Mutating a minibinder against 4-oxalocrotonate tautomerase

The target was 4-oxalocrotonate tautomerase from Bacillota.

Target sequence: MPIINIKTLKLQQDKKNLIAERIYESTCNITAIPDIEIYFNEYDTYYIRGKLYDNENPVITVEIQGPAIEKEKISELSKAINEVILNTIENPNLKVNYFAYHFLGADNFAINGKLLSELLKE

Starting binder sequence: NPPDFWKSEEATKSVAMYVMAFYKAIREIERSPEANSKRGQSQIADLKEKLRMHARPYLKHSPKKDSPDSKKVAKALAFAQ

The predicted pose of the binder on its target:
């Protein structure tokens, strides 16, 4: 685990495959934990300041949920993911927008409908 | 470099907690009416794989080989193999 959500414009399947492979490699090199899930959430429309944003200036936002890690590792992961996306999608107007890392702890992470704190109580 | 992640006490504790939570979740399914269903068996298999994927790097890289958490993680891995 981490869980990586990529909010993006519609991409060709070969581009998604390559991005996912490269992000997996970068993330796995940081943690050595191969349980890495990557989801592409392709948007039809994107609005900023109440206005429709078109394909001329596509935007990608990345959100990750995972274990507690140090600020330096979050920064390293952000840079690695940013580079993978920008180098794989050949669009000079593409922006990788926000990158957010959310810590999943005992009271905000659930498996089969139970929080980790609930599972770990005897 | 993977060893640097495991130098963090917070990260190491989080992974141990996840391993034990995977173990507990498997045991709950095994004790439920779903234990013998196709869905329940598939869920157990998936959780066992996630358990192994976390426990193996923990045991390989964690700096404290004999801690209480290490012993719990080792037992959980043995159960899931």
């Amino acid at each position: 685990m981490p869980i990586i959500n990529i909010k993006t414009l519609k991409l060709q399947q070969d581009k998604k495959n390559l991005i996912a492979e490269r992000i997996y490699e970068s993330t796995c090199n940081i943690t050595a934990i191969p349980d890495i899930e990557i989801y592409f959430n392709e948007y039809d429309t994107y609005y900023i300041r109440g206005k429709l944003y078109d394909n001329e200036n596509p935007v990608i936002t990345v959100e990750i949920q995972g274990p507690a890690i140090e600020k330096e590792k979050i920064s390293e992961l952000s840079k690695a993911i940013n580079e993978v996306i920008l180098n794989t999608i050949e669009n000079p107007n593409l922006k990788v927008n926000y990158f957010a890392y959310h810590f999943l702890g005992a009271d905000n992470f659930a498996i089969n409908g139970k929080l980790l704190s609930e599972l770990l109580k005897e | 470099n993977p060893p640097d992640f495991w130098k963090s006490e917070e990260a190491t504790k989080s992974v141990a907690m996840y391993v034990m939570a995977f173990y507990k979740a498997i045991r709950e399914i095994e004790r439920s009416p779903e234990a013998n269903s196709k869905r329940g068996q598939s869920q157990i298999a998936d959780l066992k794989e996630k358990l192994r994927m976390h426990a193996r790097p923990y045991l390989k890289h964690s700096p404290k080989k004999d801690s209480p958490d290490s012993k719990k993680v080792a037992k959980a891995l043995a159960f899931a193999q």

Every structure and binding outcome here was predicted from a modelled interface rather than measured.

1. The starting binder, the first template, received M to I at position 53 and H to W at position 54. M53 had rested on target P34 and D35; H54 had touched target M1, I33 and D35 and hydrogen-bonded to the M1 backbone. Predicted binding moved in neither direction, and the template stayed. I53 kept the same partners, while W54 reached target P67 and hydrogen-bonded to D35 instead of M1. Binder F5 lost target P67, so gains and losses may have cancelled.

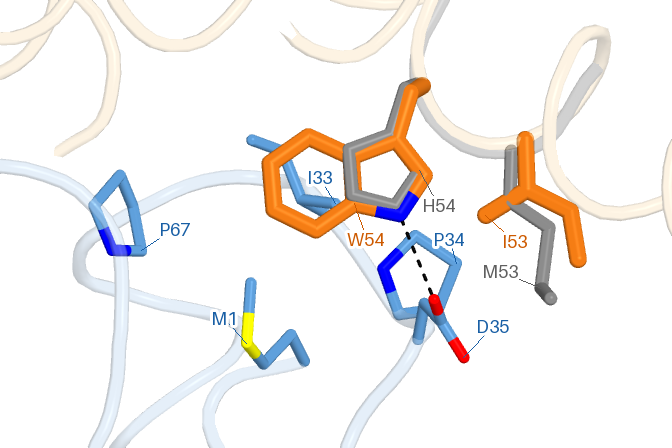
H to W at position 54 and M to I at position 53, with old side chains gray, new ones orange, and target M1, I33, P34, D35 and P67 blue. In every panel, a dashed line is a polar contact in that particular model; the text counts only contacts that most of the models share.

2. This trial made E to L at position 28 and H to Y at position 61. E28 had formed a salt bridge with target K114, and H61 had grazed target A32. Against the template, the pair was computed to be better, and it became the new template. L28 lay against K114 and Y61 against A32. Added nonpolar contact may have outweighed losing both that bridge and one from binder K24 to target E122.

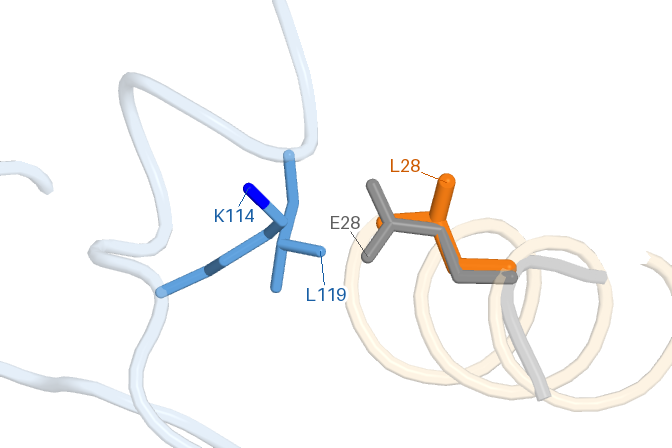
E to L at position 28, beside target K114 and L119.

3. The mutations were D to Y at position 4 and Q to L at position 43. D4 had made a salt bridge with target K73, and Q43 had scarcely reached target N112. All told, the variant was predicted to bind about as well as the template, which stayed. Y4 leaned on K73 and L43 on N112, perhaps only compensating for the lost charge pair.

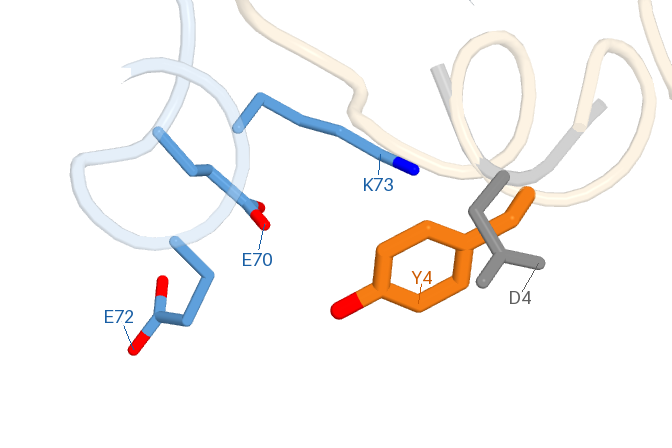
D to Y at position 4, beside target E70, E72 and K73.

4. Next came F to L at position 5 and M to I at position 53. F5 had touched target T31, P67 and I69, and M53 target P34 and D35. Predicted binding went sharply downward, and the pair was dropped. L5 kept T31 and gained a backbone hydrogen bond with target I30, but lost P67 and I69. Since I53 kept its partners, losing the aromatic ring was the likelier cause.

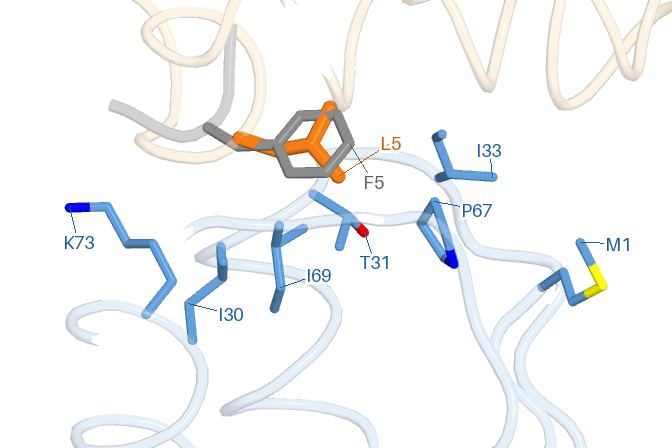
F to L at position 5, among target residues including T31, P67 and I69.

5. This trial combined S to R at position 8 with M to F at position 17. S8, in a loop, had brushed target E70; M17, in helix 2, had lain against target G105, A106, L116 and L120. Compared with the template, the prediction was far worse, and neither mutation was kept. R8 formed a salt bridge with E70, F17 lost G105, and binder A21 shifted from target L116 to L120. A rigid ring may have fitted less well than flexible methionine, though neither mutation was tested alone.

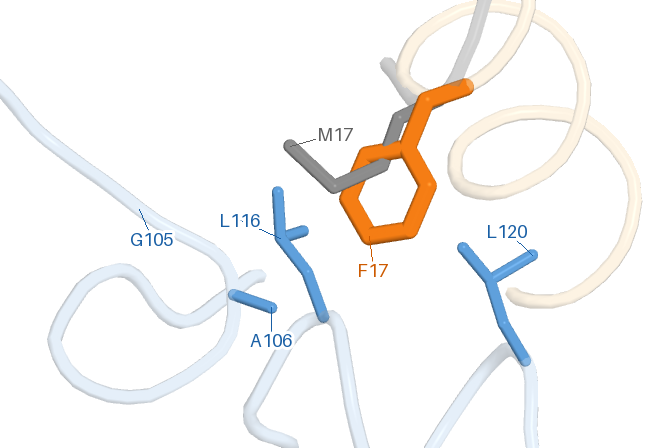
M to F at position 17, beside target G105, A106, L116 and L120.

6. Helix 3 received L to K at position 47 and Y to W at position 61. L47 had touched target I111, and Y61 target A32. Overall, the variant was expected to bind more weakly, and it was set aside. K47 kept I111 and hydrogen-bonded to target N112, while W61 hardly reached A32. That loosened contact, or a charge beside nonpolar I111, could have been responsible.

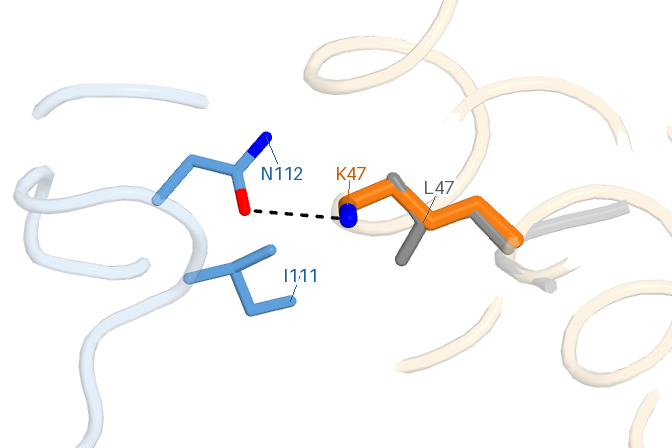
L to K at position 47, beside target I111 and N112.

7. The mutations were D to S at position 4 and M to L at position 53. D4 had paired with target K73, and M53 had rested on target P34 and D35. Predicted binding stayed about level, leaving the template unchanged. S4 hydrogen-bonded to K73 and L53 kept both neighbours, so each apparently made an adequate substitute.

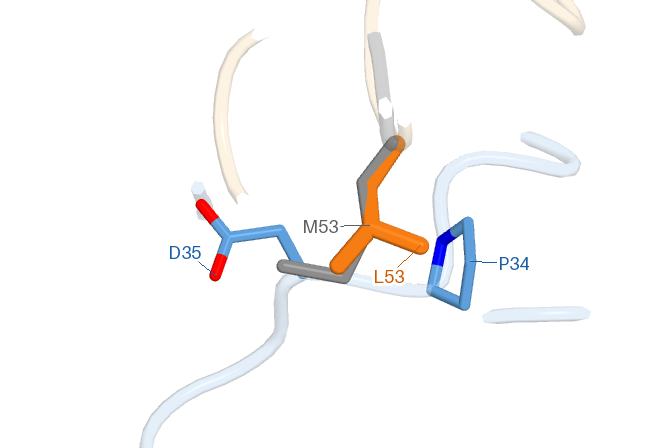
M to L at position 53, beside target P34 and D35.

8. This trial made a single mutation, H to Y at position 54. In this template, H54 had touched target I33 and D35. The mutant was computed to be better than the template and replaced it. Y54 kept those contacts, added target M1, and hydrogen-bonded to D35 and the M1 backbone. Binder N1 and P2 also gained target contacts. A larger ring with a hydrogen-bond donor plausibly suited this partly nonpolar, partly acidic site, although trial 1 suggested that context mattered.

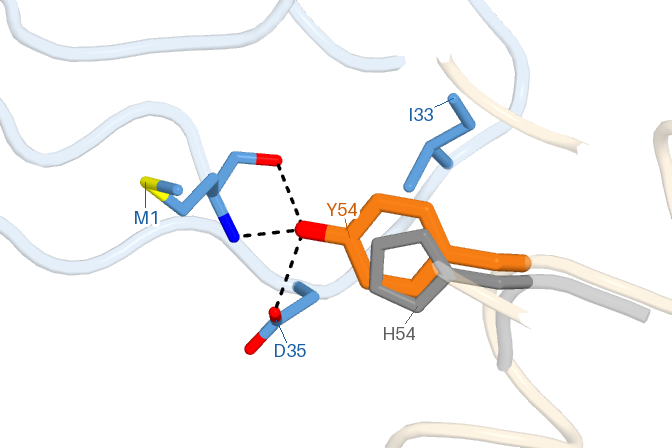
H to Y at position 54, beside target M1, I33 and D35.

9. Helix 2 received E to P at position 10 and L to F at position 28. E10 had touched target A68 and I69, near the like charge of E70; L28 had touched target K114. In all, the variant was predicted to bind far more weakly and was discarded. F28 kept K114, but P10 only skimmed A68 and E70, and binder N1 and P2 lost contacts. Proline, which lacks a backbone amide hydrogen, may have disturbed the helix as well as giving up packing.

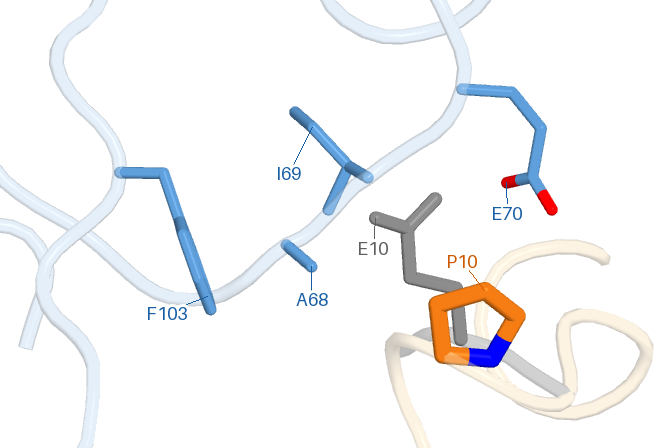
E to P at position 10, beside target A68, I69, E70 and F103.

10. Next came A to P at position 11 and A to L at position 25. A11 had grazed target A68 and I69, and A25 had sat against target I111 and L119. The predicted direction for binding was steeply downward, so the template stayed. P11 met I69 and L25 added target N112, while binder N1 and P2 lost contacts. Helix strain from proline or crowding by leucine might have shifted the binder.

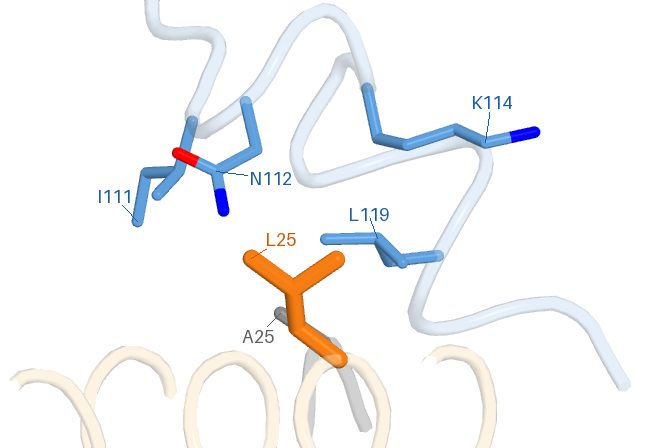
A to L at position 25, beside target I111, N112, K114 and L119.

11. This trial made F to Y at position 5 and Q to E at position 43. F5 had contacted target I30, T31, I69 and K73; Q43 had brushed target N112. Relative to the template, the pair was modelled as worse and was dropped. Y5 exchanged I30 and K73 for target I33, E43 remained peripheral, and binder N1 and P2 lost contacts. The added hydroxyl may have repositioned the ring and the nearby chain end.

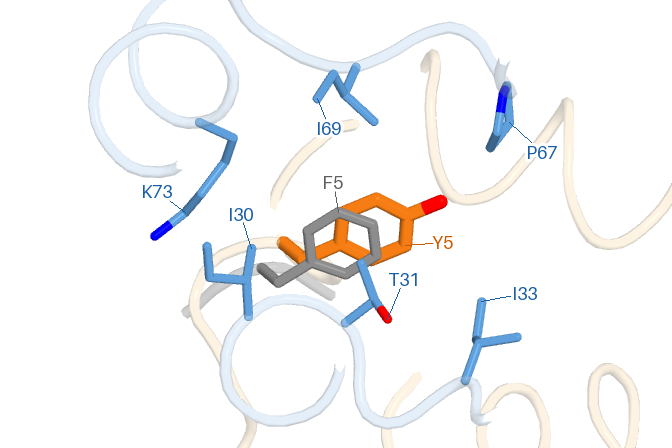
F to Y at position 5, among target residues including I30, T31, I33, I69 and K73.

12. The mutations were E to P at position 9 and E to L at position 10. Both glutamates had been near target E70, with E10 also against target A68 and I69. Taken together, they were predicted to strengthen binding, and both entered the template. P9 made little contact, whereas L10 lay against all three residues; binder A11 also gained target I69, and binder L47 target I111. Less charge repulsion and more nonpolar packing probably helped, and proline is often tolerated at the very start of a helix.

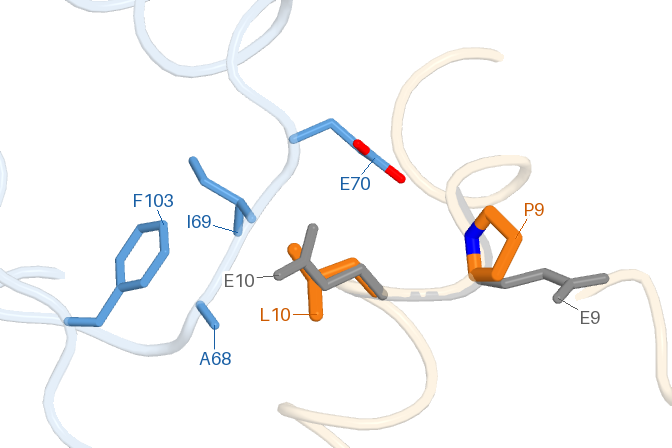
E to L at position 10 and E to P at position 9, beside target A68, I69, E70 and F103.

13. Helix 3 received K to H at position 50 and M to D at position 53. K50 had formed salt bridges with target D35 and E37, and M53 had touched target P34 and D35. Predicted binding showed no clear movement, and the template stood. H50 touched and hydrogen-bonded to D35, while D53 kept both neighbours but placed a like charge near D35. The contacts did not explain why these charge changes cost so little.

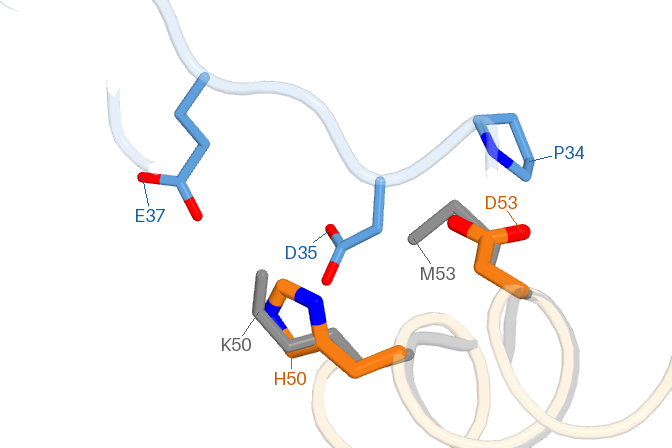
M to D at position 53 and K to H at position 50, beside target P34, D35 and E37.

14. This trial combined A to V at position 11 with Y to W at position 54. A11 had touched target I69; Y54 had contacted target M1, I33 and D35, hydrogen-bonding to M1 and D35. Set against the template, the computed result was better, and both mutations were carried forward. V11 stayed on I69. W54 lost the M1 hydrogen bond but added target P2 and P67, and binder S8 hydrogen-bonded to target E70. Fuller packing may have helped, but tryptophan had brought no gain in trial 1 and could not be credited alone.

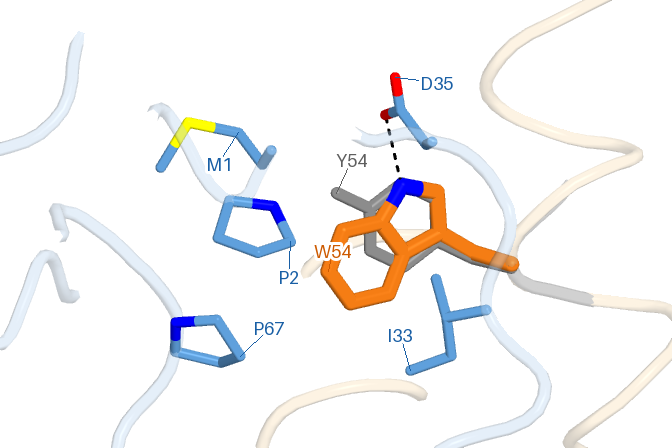
Y to W at position 54, beside target M1, P2, I33, D35 and P67.

15. Next came P to Y at position 2 and Y to D at position 18. Binder P2 had lain along target N29 through A32; Y18 had touched target P67, F109 and L116 and hydrogen-bonded to the L104 backbone. All told, the variant was predicted to bind far more weakly, and the template stayed. Y2 kept the same partners, but D18 scarcely reached P67 and L116, and binder N1, D4 and F5 each lost an interaction. Replacing a ring with a short acid on a hydrophobic patch was the likelier cause.

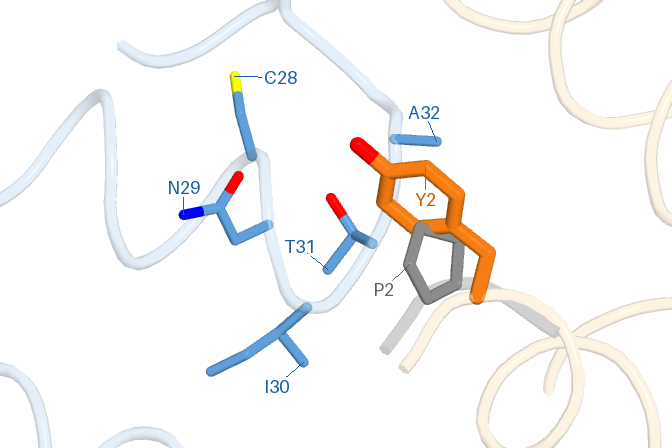
P to Y at position 2, beside target C28 through A32.

16. The mutations were W to F at position 6 and P to R at position 57. W6 had touched target I33 and hydrogen-bonded to the target T31 backbone; P57 had rested on target A32 and I33. Predicted binding fell sharply, and neither was kept. F6 retained I33 but lacked the hydrogen-bond donor. R57 added target P34 and a hydrogen bond to the A32 backbone, while binder P2 and D4 lost interactions. Either the missing T31 bond or arginine's bulk could have unsettled helix 1.

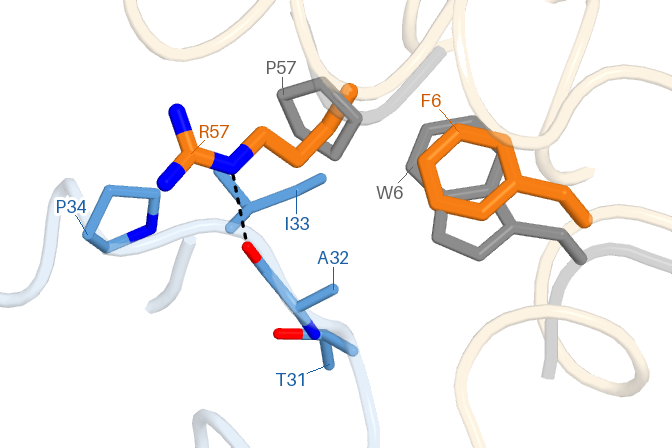
P to R at position 57 and W to F at position 6, beside target T31 through P34.

The best design came from trial 14 and carried the new residues P9, L10, V11, L28, W54 and Y61. It was predicted to bind far better than the start, with a confidently modelled interface.

Final binder sequence: NPPDFWKSPLVTKSVAMYVMAFYKAIRLIERSPEANSKRGQSQIADLKEKLRMWARPYLKYSPKKDSPDSKKVAKALAFAQ

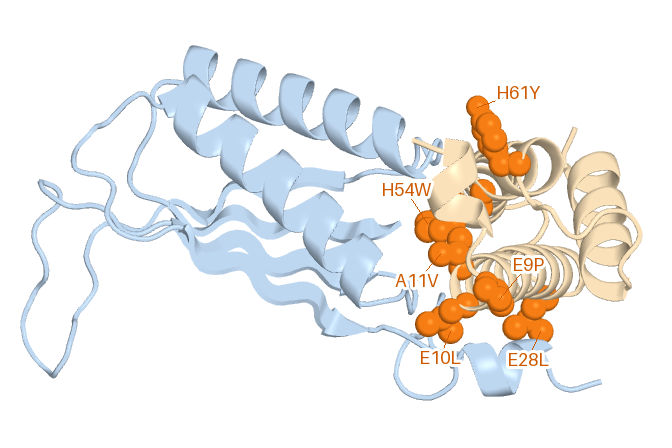
The final complex, with the target pale blue, the binder pale orange, and side chains differing from the start as orange spheres.

The predictions favored a largely nonpolar interface built around aromatic binder residues: F5 against target I30, T31 and I69; W6 bonded to the target T31 backbone; Y18 against target P67, F109 and L116; and Y or W at position 54, covering target M1 and I33 while hydrogen-bonding to D35. They also favored leucine over glutamate at position 10, near target E70, and the pairing of binder L28 with Y61. Positions 4, 50 and 53 tolerated different chemistry. Because most mutations came in pairs, most individual preferences remained inferences.

The predictions argued against variants that replaced binder F5, W6 or Y18, put proline at position 10 or 11, enlarged the side chain at 17, 25 or 57, or combined lysine at 47 with tryptophan at 61.